# Fitting a minibinder to a Vibrio hydrolase

The surface this binder covers belongs to a carbon-nitrogen hydrolase family protein from an unclassified Vibrio. It combines a largely hydrophobic helical face, an exposed strand edge and neighboring loops. The 94-residue minibinder meets it with three helices, a strand and a tail loop.

Target sequence: LMGLQNDQNLVEAIRFLASFTEEIKNRFSQMAVTYNINIIAGSMPLIEDGKLYNVAYLLQRDGEINAQYKIHITPHEQKDWVIDGGDNVQVFETDAGKVGILICYDSEFPELGRMLAEQGAQIIFVPFWTDTKNGYQRVRICSQSRAIENECYVAIGGSVGNLPRVDNVDIQYAQSAVFSPSDIYFPH

Starting binder: MSDEAERQFRAMFEPASDDVVEIALAMAERAGRNVSREEAYEIFDQAFKETLELFRRILRNYNNGKLSDEQYLQLLRYLLNIYIFLYFDRVFRR

Backbone model:
Amino acid sequence: LMGLQNDQNLVEAIRFLASFTEEIKNRFSQMAVTYNINIIAGSMPLIEDGKLYNVAYLLQRDGEINAQYKIHITPHEQKDWVIDGGDNVQVFETDAGKVGILICYDSEFPELGRMLAEQGAQIIFVPFWTDTKNGYQRVRICSQSRAIENECYVAIGGSVGNLPRVDNVDIQYAQSAVFSPSDIYFPH
Amino acid sequence: MSDEAERQFRAMFEPASDDVVEIALAMAERAGRNVSREEAYEIFDQAFKETLELFRRILRNYNNGKLSDEQYLQLLRYLLNIYIFLYFDRVFRR
């Protein structure tokens, strides 16, 4: 019973935070313009036409804003959070190159990386949050593969750990990385 | 109480700052840009402060601002799922 109530509180909290996603997006866009730097921020919940999505934004320093919806939803996410998946991956033109975004689980599907590569992506950014270290390792390993097989750069960044517990919340940061398609590896 | 929660939030974020800055510097180097480490950290520090202040305001509106430290930290965890990549001018040529 307490576990079920905790699951409902989680869904309510996510939907509440979704109501602020527009403000968060616009604030990051202001930062990108003010600091003259491109920002990729994600992922975050978004309610659109009554459906809950998981979205990452590209906030360009000229003020352009692009969105990438998470395509593949894990069974856990679908069951527990009632999240819908998007149906499109896009390459975005920026003054820093052609950019793709694969949110977490999406990096584990090679056809999505190939679609971005075929559209000319030069770098793919993978924001992630996984509940286990094994989940992180899957994202990391698959992102390395996406870089090699598509001759793209892939940058990953995020964290590992479950959502808050009753007493304390410890976040275990995973190693961020940029994977190159050559033997040359970017340092951490 | 709230000060302790924010100190814990900052401590969780500090390791991520190095990762974000190192990725941004590596991309700047590939683009042929001379971006100093100090400049990159200044940009990240300012973005972090603005982000923290924004998240504090969002969370204070939840439950009419009557969050316990535990509830505050739980909701901050959702906001920590927002990872920020920073990058500069053209990084790669065809």

Structures and outcomes alike are computed rather than measured, with each effect resting on a model's assessment of the interface. Each step mutates the binder and is compared with the baseline, the best design so far.

## 1. What does F88P do just past the strand?

Computed binding stays about level. The phenylalanine rests against target I37, whereas proline only grazes target R61 and A96, and the binder shifts. That aromatic contact appears dispensable, but the baseline stays as it is.

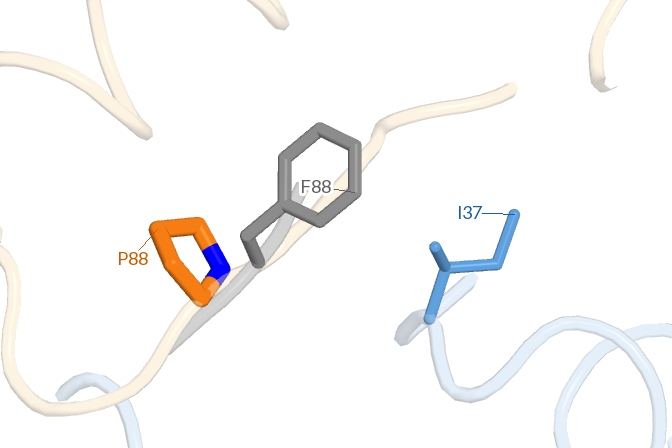
F88P near target I37, with the old side chain gray, the new one orange and target residues blue. Throughout, dashed lines are the polar contacts of just the one model drawn; the text follows the consensus of the predictions, so the two can differ.

## 2. What does R90G do in the tail?

The predicted effect is positive, and R90G enters the baseline. Arginine only brushes target D95 and A96, and glycine makes no lasting contact, so the contacts do not explain the gain. Glycine's flexibility may let the tail settle more comfortably.

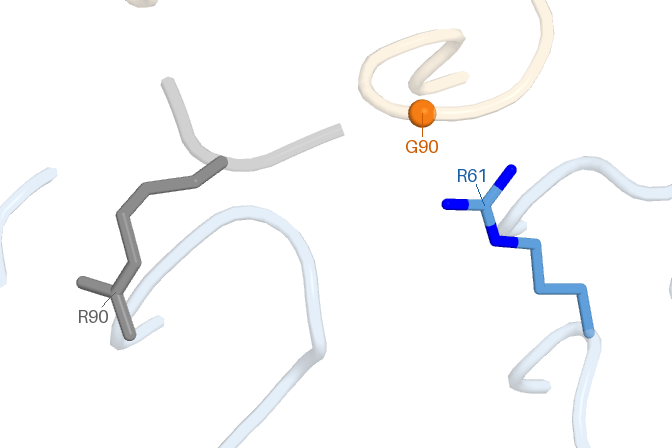
R90G near target R61, with the old binder laid onto the new pose.

## 3. How do E50R and L54E affect helix 2?

Computed binding goes down sharply, and the pair is discarded. Binder E50 forms a salt bridge with target R27 and a hydrogen bond with target Y35, while binder L54 lies against R27. The variant cannot be placed with confidence. Putting a positive charge beside R27 and a carboxylate in a hydrophobic position could each be costly.

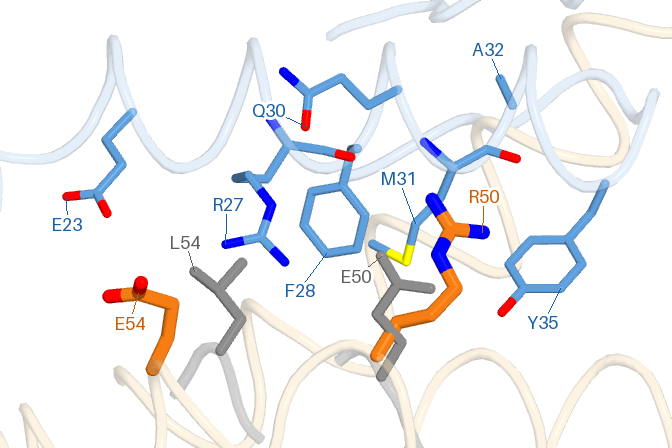
E50R and L54E near target E23, R27, M31 and Y35, with the variant laid onto the earlier pose.

## 4. What happens with Y62N at the end of helix 2?

This mutation is expected to hurt and is not kept. Tyrosine leans on target F16, but the smaller, polar asparagine finds no regular partner, and the binder moves. Losing the contact between rings is a plausible cause.

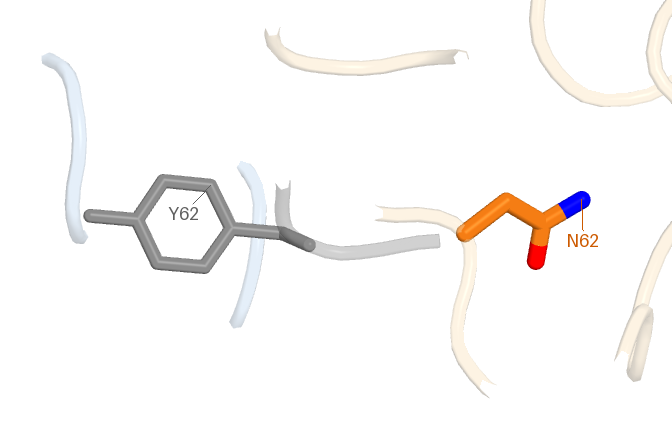
Y62N, with the old binder laid onto the new pose and no target residue close enough to draw.

## 5. What comes of M27V with I82V?

Computed binding hardly changes, so the baseline stands. In helix 1, valine keeps the methionine's contact with target I123. Just before the strand, V82 still touches target M44 but no longer G42. Smaller hydrophobic residues seem tolerated here, perhaps aided by new hydrogen bonds from binder D19 and N81 to target S176 and S159, respectively.

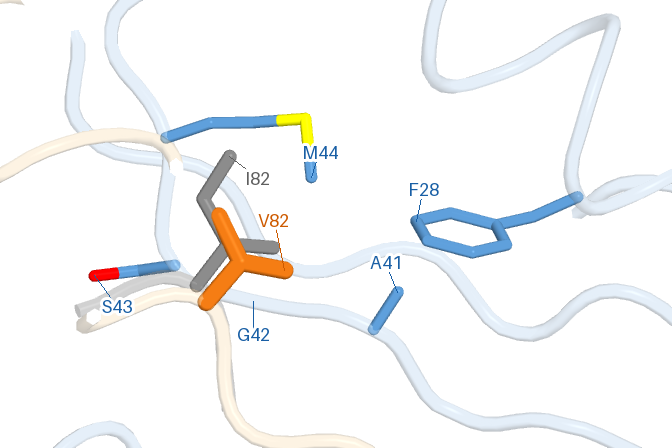
I82V among target F28, A41, G42, S43 and M44.

## 6. How do Y87F and D89P affect the strand and tail?

Together they are expected to help, and both are carried forward. F87 keeps the backbone hydrogen bond with target N38. It gives up the tyrosine's hydrogen bond to target A96 but adds contact with target I40, L58 and V99, a nonpolar setting that suits a plain ring.

Proline sits against target R61 and D95, which the aspartate hardly reaches, and binder G90 now pairs with the backbone of D95. Better burial and a stiffer tail may both contribute.

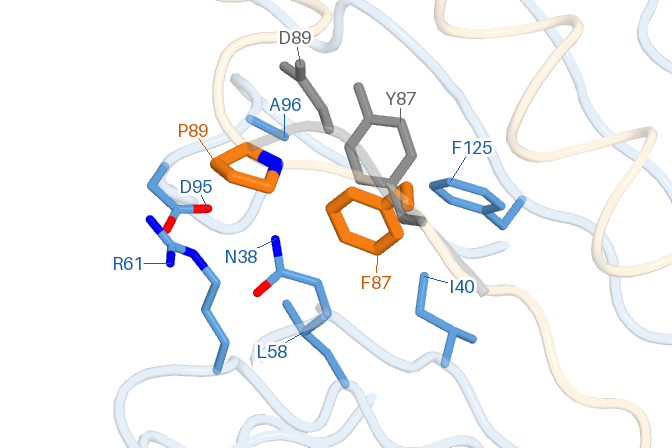
Y87F and D89P with target N38, I40, L58, R61, D95, A96 and F125.

## 7. What do Y78W and N81G do in helix 3?

The predicted effect is roughly neutral, and neither is adopted. Tryptophan retains the tyrosine's contacts with target L17, M44 and P45 and reaches target I14 and W81, but lacks its hydrogen bond to target T21. Glycine loses the asparagine's hydrogen bond and packing with target W129. These gains and losses may cancel.

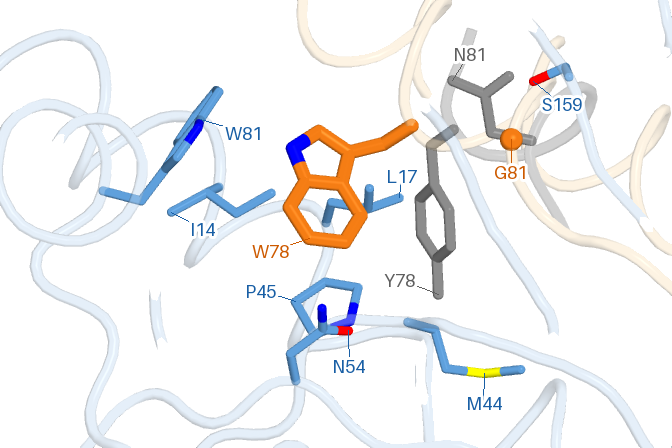
Y78W and N81G with target I14, L17, M44, P45, W81 and S159.

## 8. What follows from L79I and I82M around the end of helix 3?

Computed binding goes down, leaving the baseline unchanged. I79 gains contact with target L17, while M82 keeps target M44 and trades I24 for G42. The binder shifts, and its M27 and R30 lose their packing against target I123 and Y153. The reshaped side chains may fit locally at the expense of the wider interface.

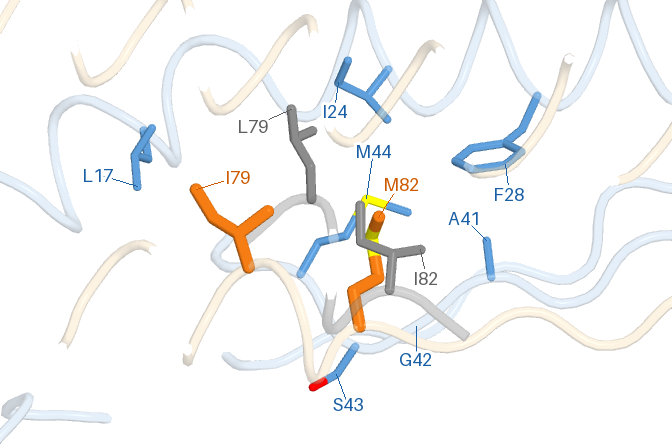
L79I and I82M with target L17, I24, F28, G42 and M44.

## 9. What does R57L do in helix 2?

The predicted effect is negative, so arginine stays. On paper the swap looks attractive, since it removes a positive charge near target R27 and puts leucine against target F16 and F20. However, the binder moves, and its E50 loses contact with target M31 and the hydrogen bond to target Y35. That rearrangement may outweigh the local gain.

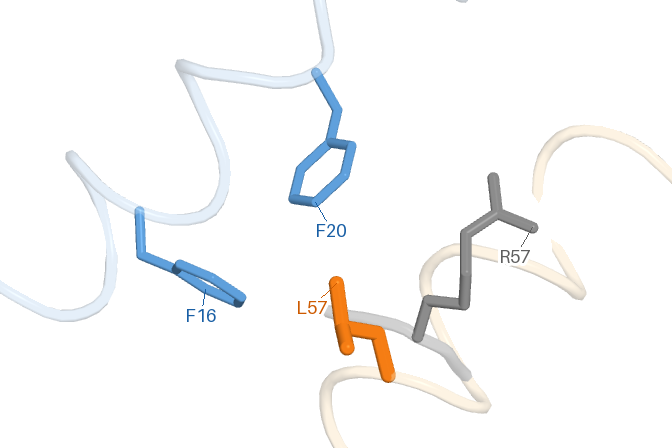
R57L near target F16 and F20, with the old binder laid onto the new pose.

## 10. How does the binder take I58F with L86M?

The pair is expected to hurt and is dropped. In helix 2, the larger F58 keeps target F20 but leaves I24 for F16 and L17. On the strand, methionine holds target I37 but lets go of I39. The binder again shifts and its E50 loses the hydrogen bond to target Y35, suggesting that one or both new shapes disturb the fit.

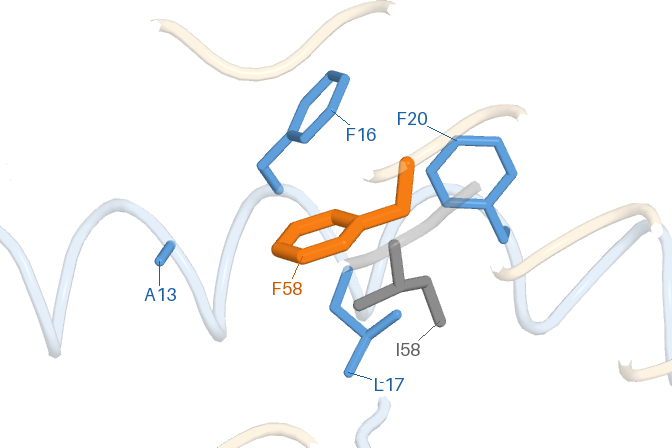
I58F near target A13, F16, L17 and F20, with the old binder laid onto the new pose.

## 11. What do the charge reversals R30E and E50K do?

Computed binding falls steeply, and both are rejected. In helix 1, R30 packs and hydrogen-bonds with target Y153 and V178, whereas glutamate scarcely reaches Y153. K50 loses the salt bridge to target R27 and has no stable partner. As in step 3, a positive residue at binder position 50 accompanies a large loss, though neither step tests it alone.

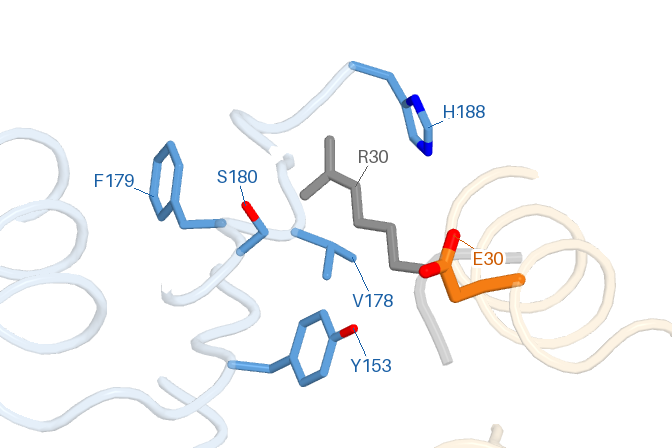
R30E with target Y153, V178, F179, S180 and H188.

## 12. What is the effect of I23P with F85G?

It is predicted to be negative, and the baseline holds. Proline, usually awkward within a helix, weakens helix 1's contact with target S176 and V178. On the strand, glycine preserves the backbone hydrogen bond with target I40 but vacates the pocket lined by target F125, P127, A155 and I156. Either loss could account for the result.

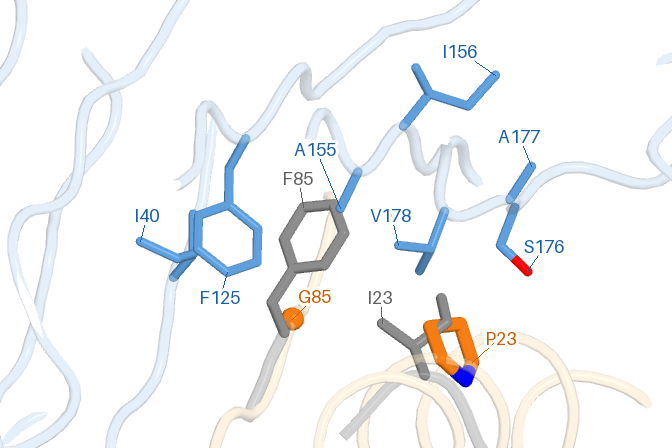
I23P and F85G with target I40, F125, A155, I156, S176 and V178.

## 13. What do L54I and N81S do in helices 2 and 3?

Computed binding goes up, and both join the baseline. I54 keeps target E23 and I24 and exchanges R27 for F20, a good partner for a branched hydrocarbon. Serine still touches target W129, without the asparagine's hydrogen bond. Binder M12 and A16 also gain contact with target V169 and Y173, respectively, so the benefit may come partly from how helix 1 sits.

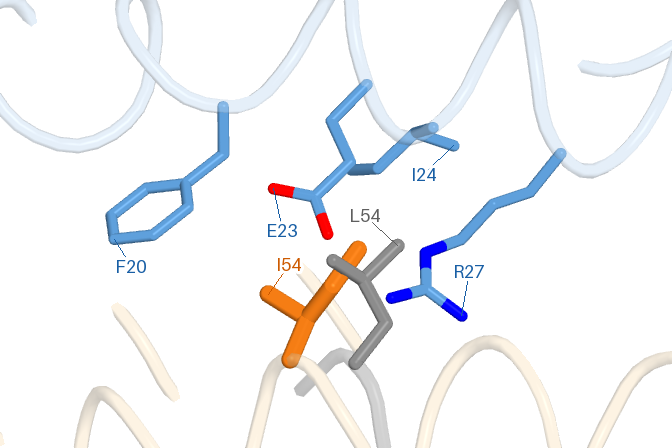
L54I with target F20, E23, I24 and R27, with the old binder laid onto the new pose.

## 14. What about I54A and S81A at the same positions?

These mutations are expected to hurt and are not retained. A54 reaches only target F20, losing E23 and I24, while A81 touches target W129 much as serine does. Binder Y78 and I82 also lose target I24. Thinner packing around that residue is a likely cause, though the missing serine hydroxyl could matter too.

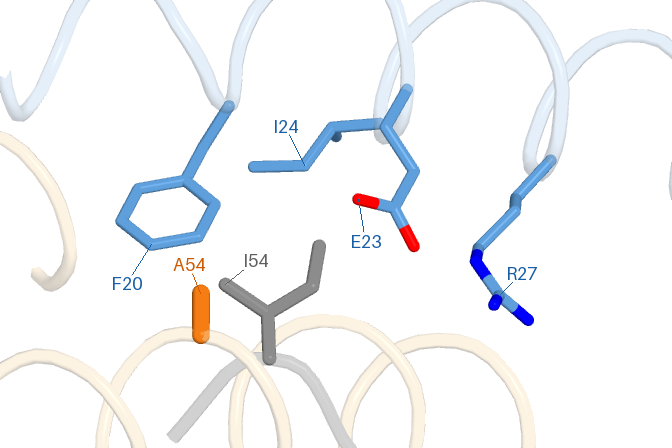
I54A with target F20, E23, I24 and R27.

## 15. How do R77E and Y83K change the interface?

Computed binding goes down, and the pair is set aside. In helix 3, glutamate loses the arginine's salt bridge with target D131 and its contact with target W129. On the strand, lysine keeps the backbone bond to target G42 and adds a hydrogen bond to target S159. That apparently cannot offset the lost salt bridge, or the possible cost of a charge replacing the ring.

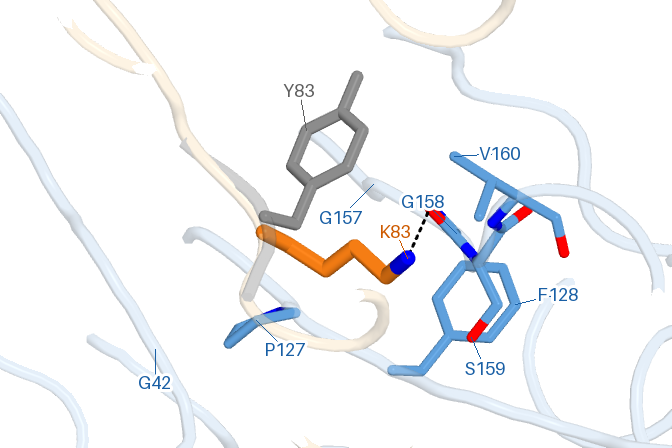
Y83K with target G42, P127, F128, G157, G158 and S159.

## 16. What happens when I43R accompanies Y78W?

The predicted effect is strongly negative, and neither is kept. In helix 2, I43 rests on target Y35 and I37, while Y78 in helix 3 fits among target L17, I24, M44 and P45. The binder shifts, and neither replacement holds a consistent contact. Because Y78W is tolerated in step 7, suspicion falls on arginine in a hydrophobic spot, although the accompanying mutation and baseline differ there.

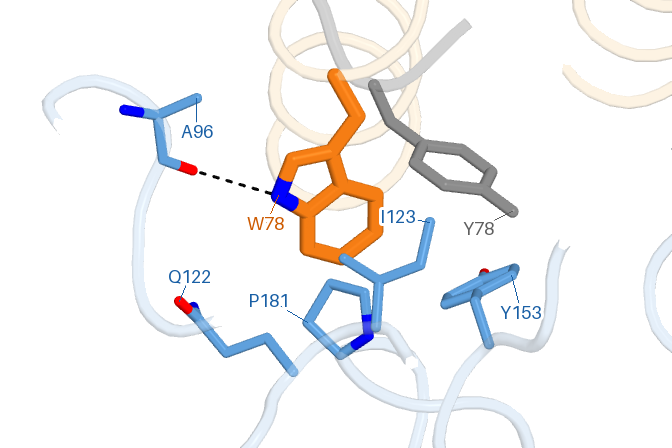
Y78W near target A96, Q122, I123, Y153 and P181, with the old binder laid onto the new pose.

## What does this target want from a binder?

The best design comes from step 13 and carries L54I, N81S, Y87F, D89P and R90G. Its computed binding is far above that of the start, and its interface is modelled with confidence.

Final binder: MSDEAERQFRAMFEPASDDVVEIALAMAERAGRNVSREEAYEIFDQAFKETLEIFRRILRNYNNGKLSDEQYLQLLRYLLSIYIFLFFPGVFRR

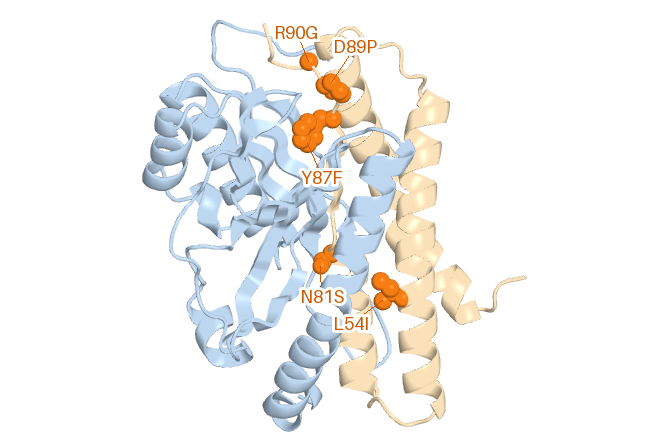
The final complex, with the target pale blue, the binder pale orange and side chains that differ from the start as orange spheres.

The predictions favor a strand in which binder positions 83, 85 and 87 pair with the backbone of target G42, I40 and N38. Phenylalanines at 85 and 87 fill the adjoining hydrophobic pockets, and proline at 89 and glycine at 90 suit the tail beside target D95.

Against the target's helical face, they favor branched hydrophobic residues at binder positions 43, 54, 58 and 82, with aromatic rings at 62 and 78. Serine at binder position 81 fits beside target W129, and binder I23 and M27 supply nonpolar contact from helix 1.

The favored polar arrangement places binder E50 at target R27, binder R77 at target D131 and binder R30 at target Y153. Binder R57 also forms a salt bridge with target E23 in the final model. Most of these preferences rest on paired mutations, so individual contributions remain uncertain.

The predictions argue against reversing the charges at binder positions 30, 50 and 77, putting charges in hydrophobic sites, or stripping away buried side chains. Extra hydrophobic contact also appears unhelpful when it pulls the rest of the binder out of position.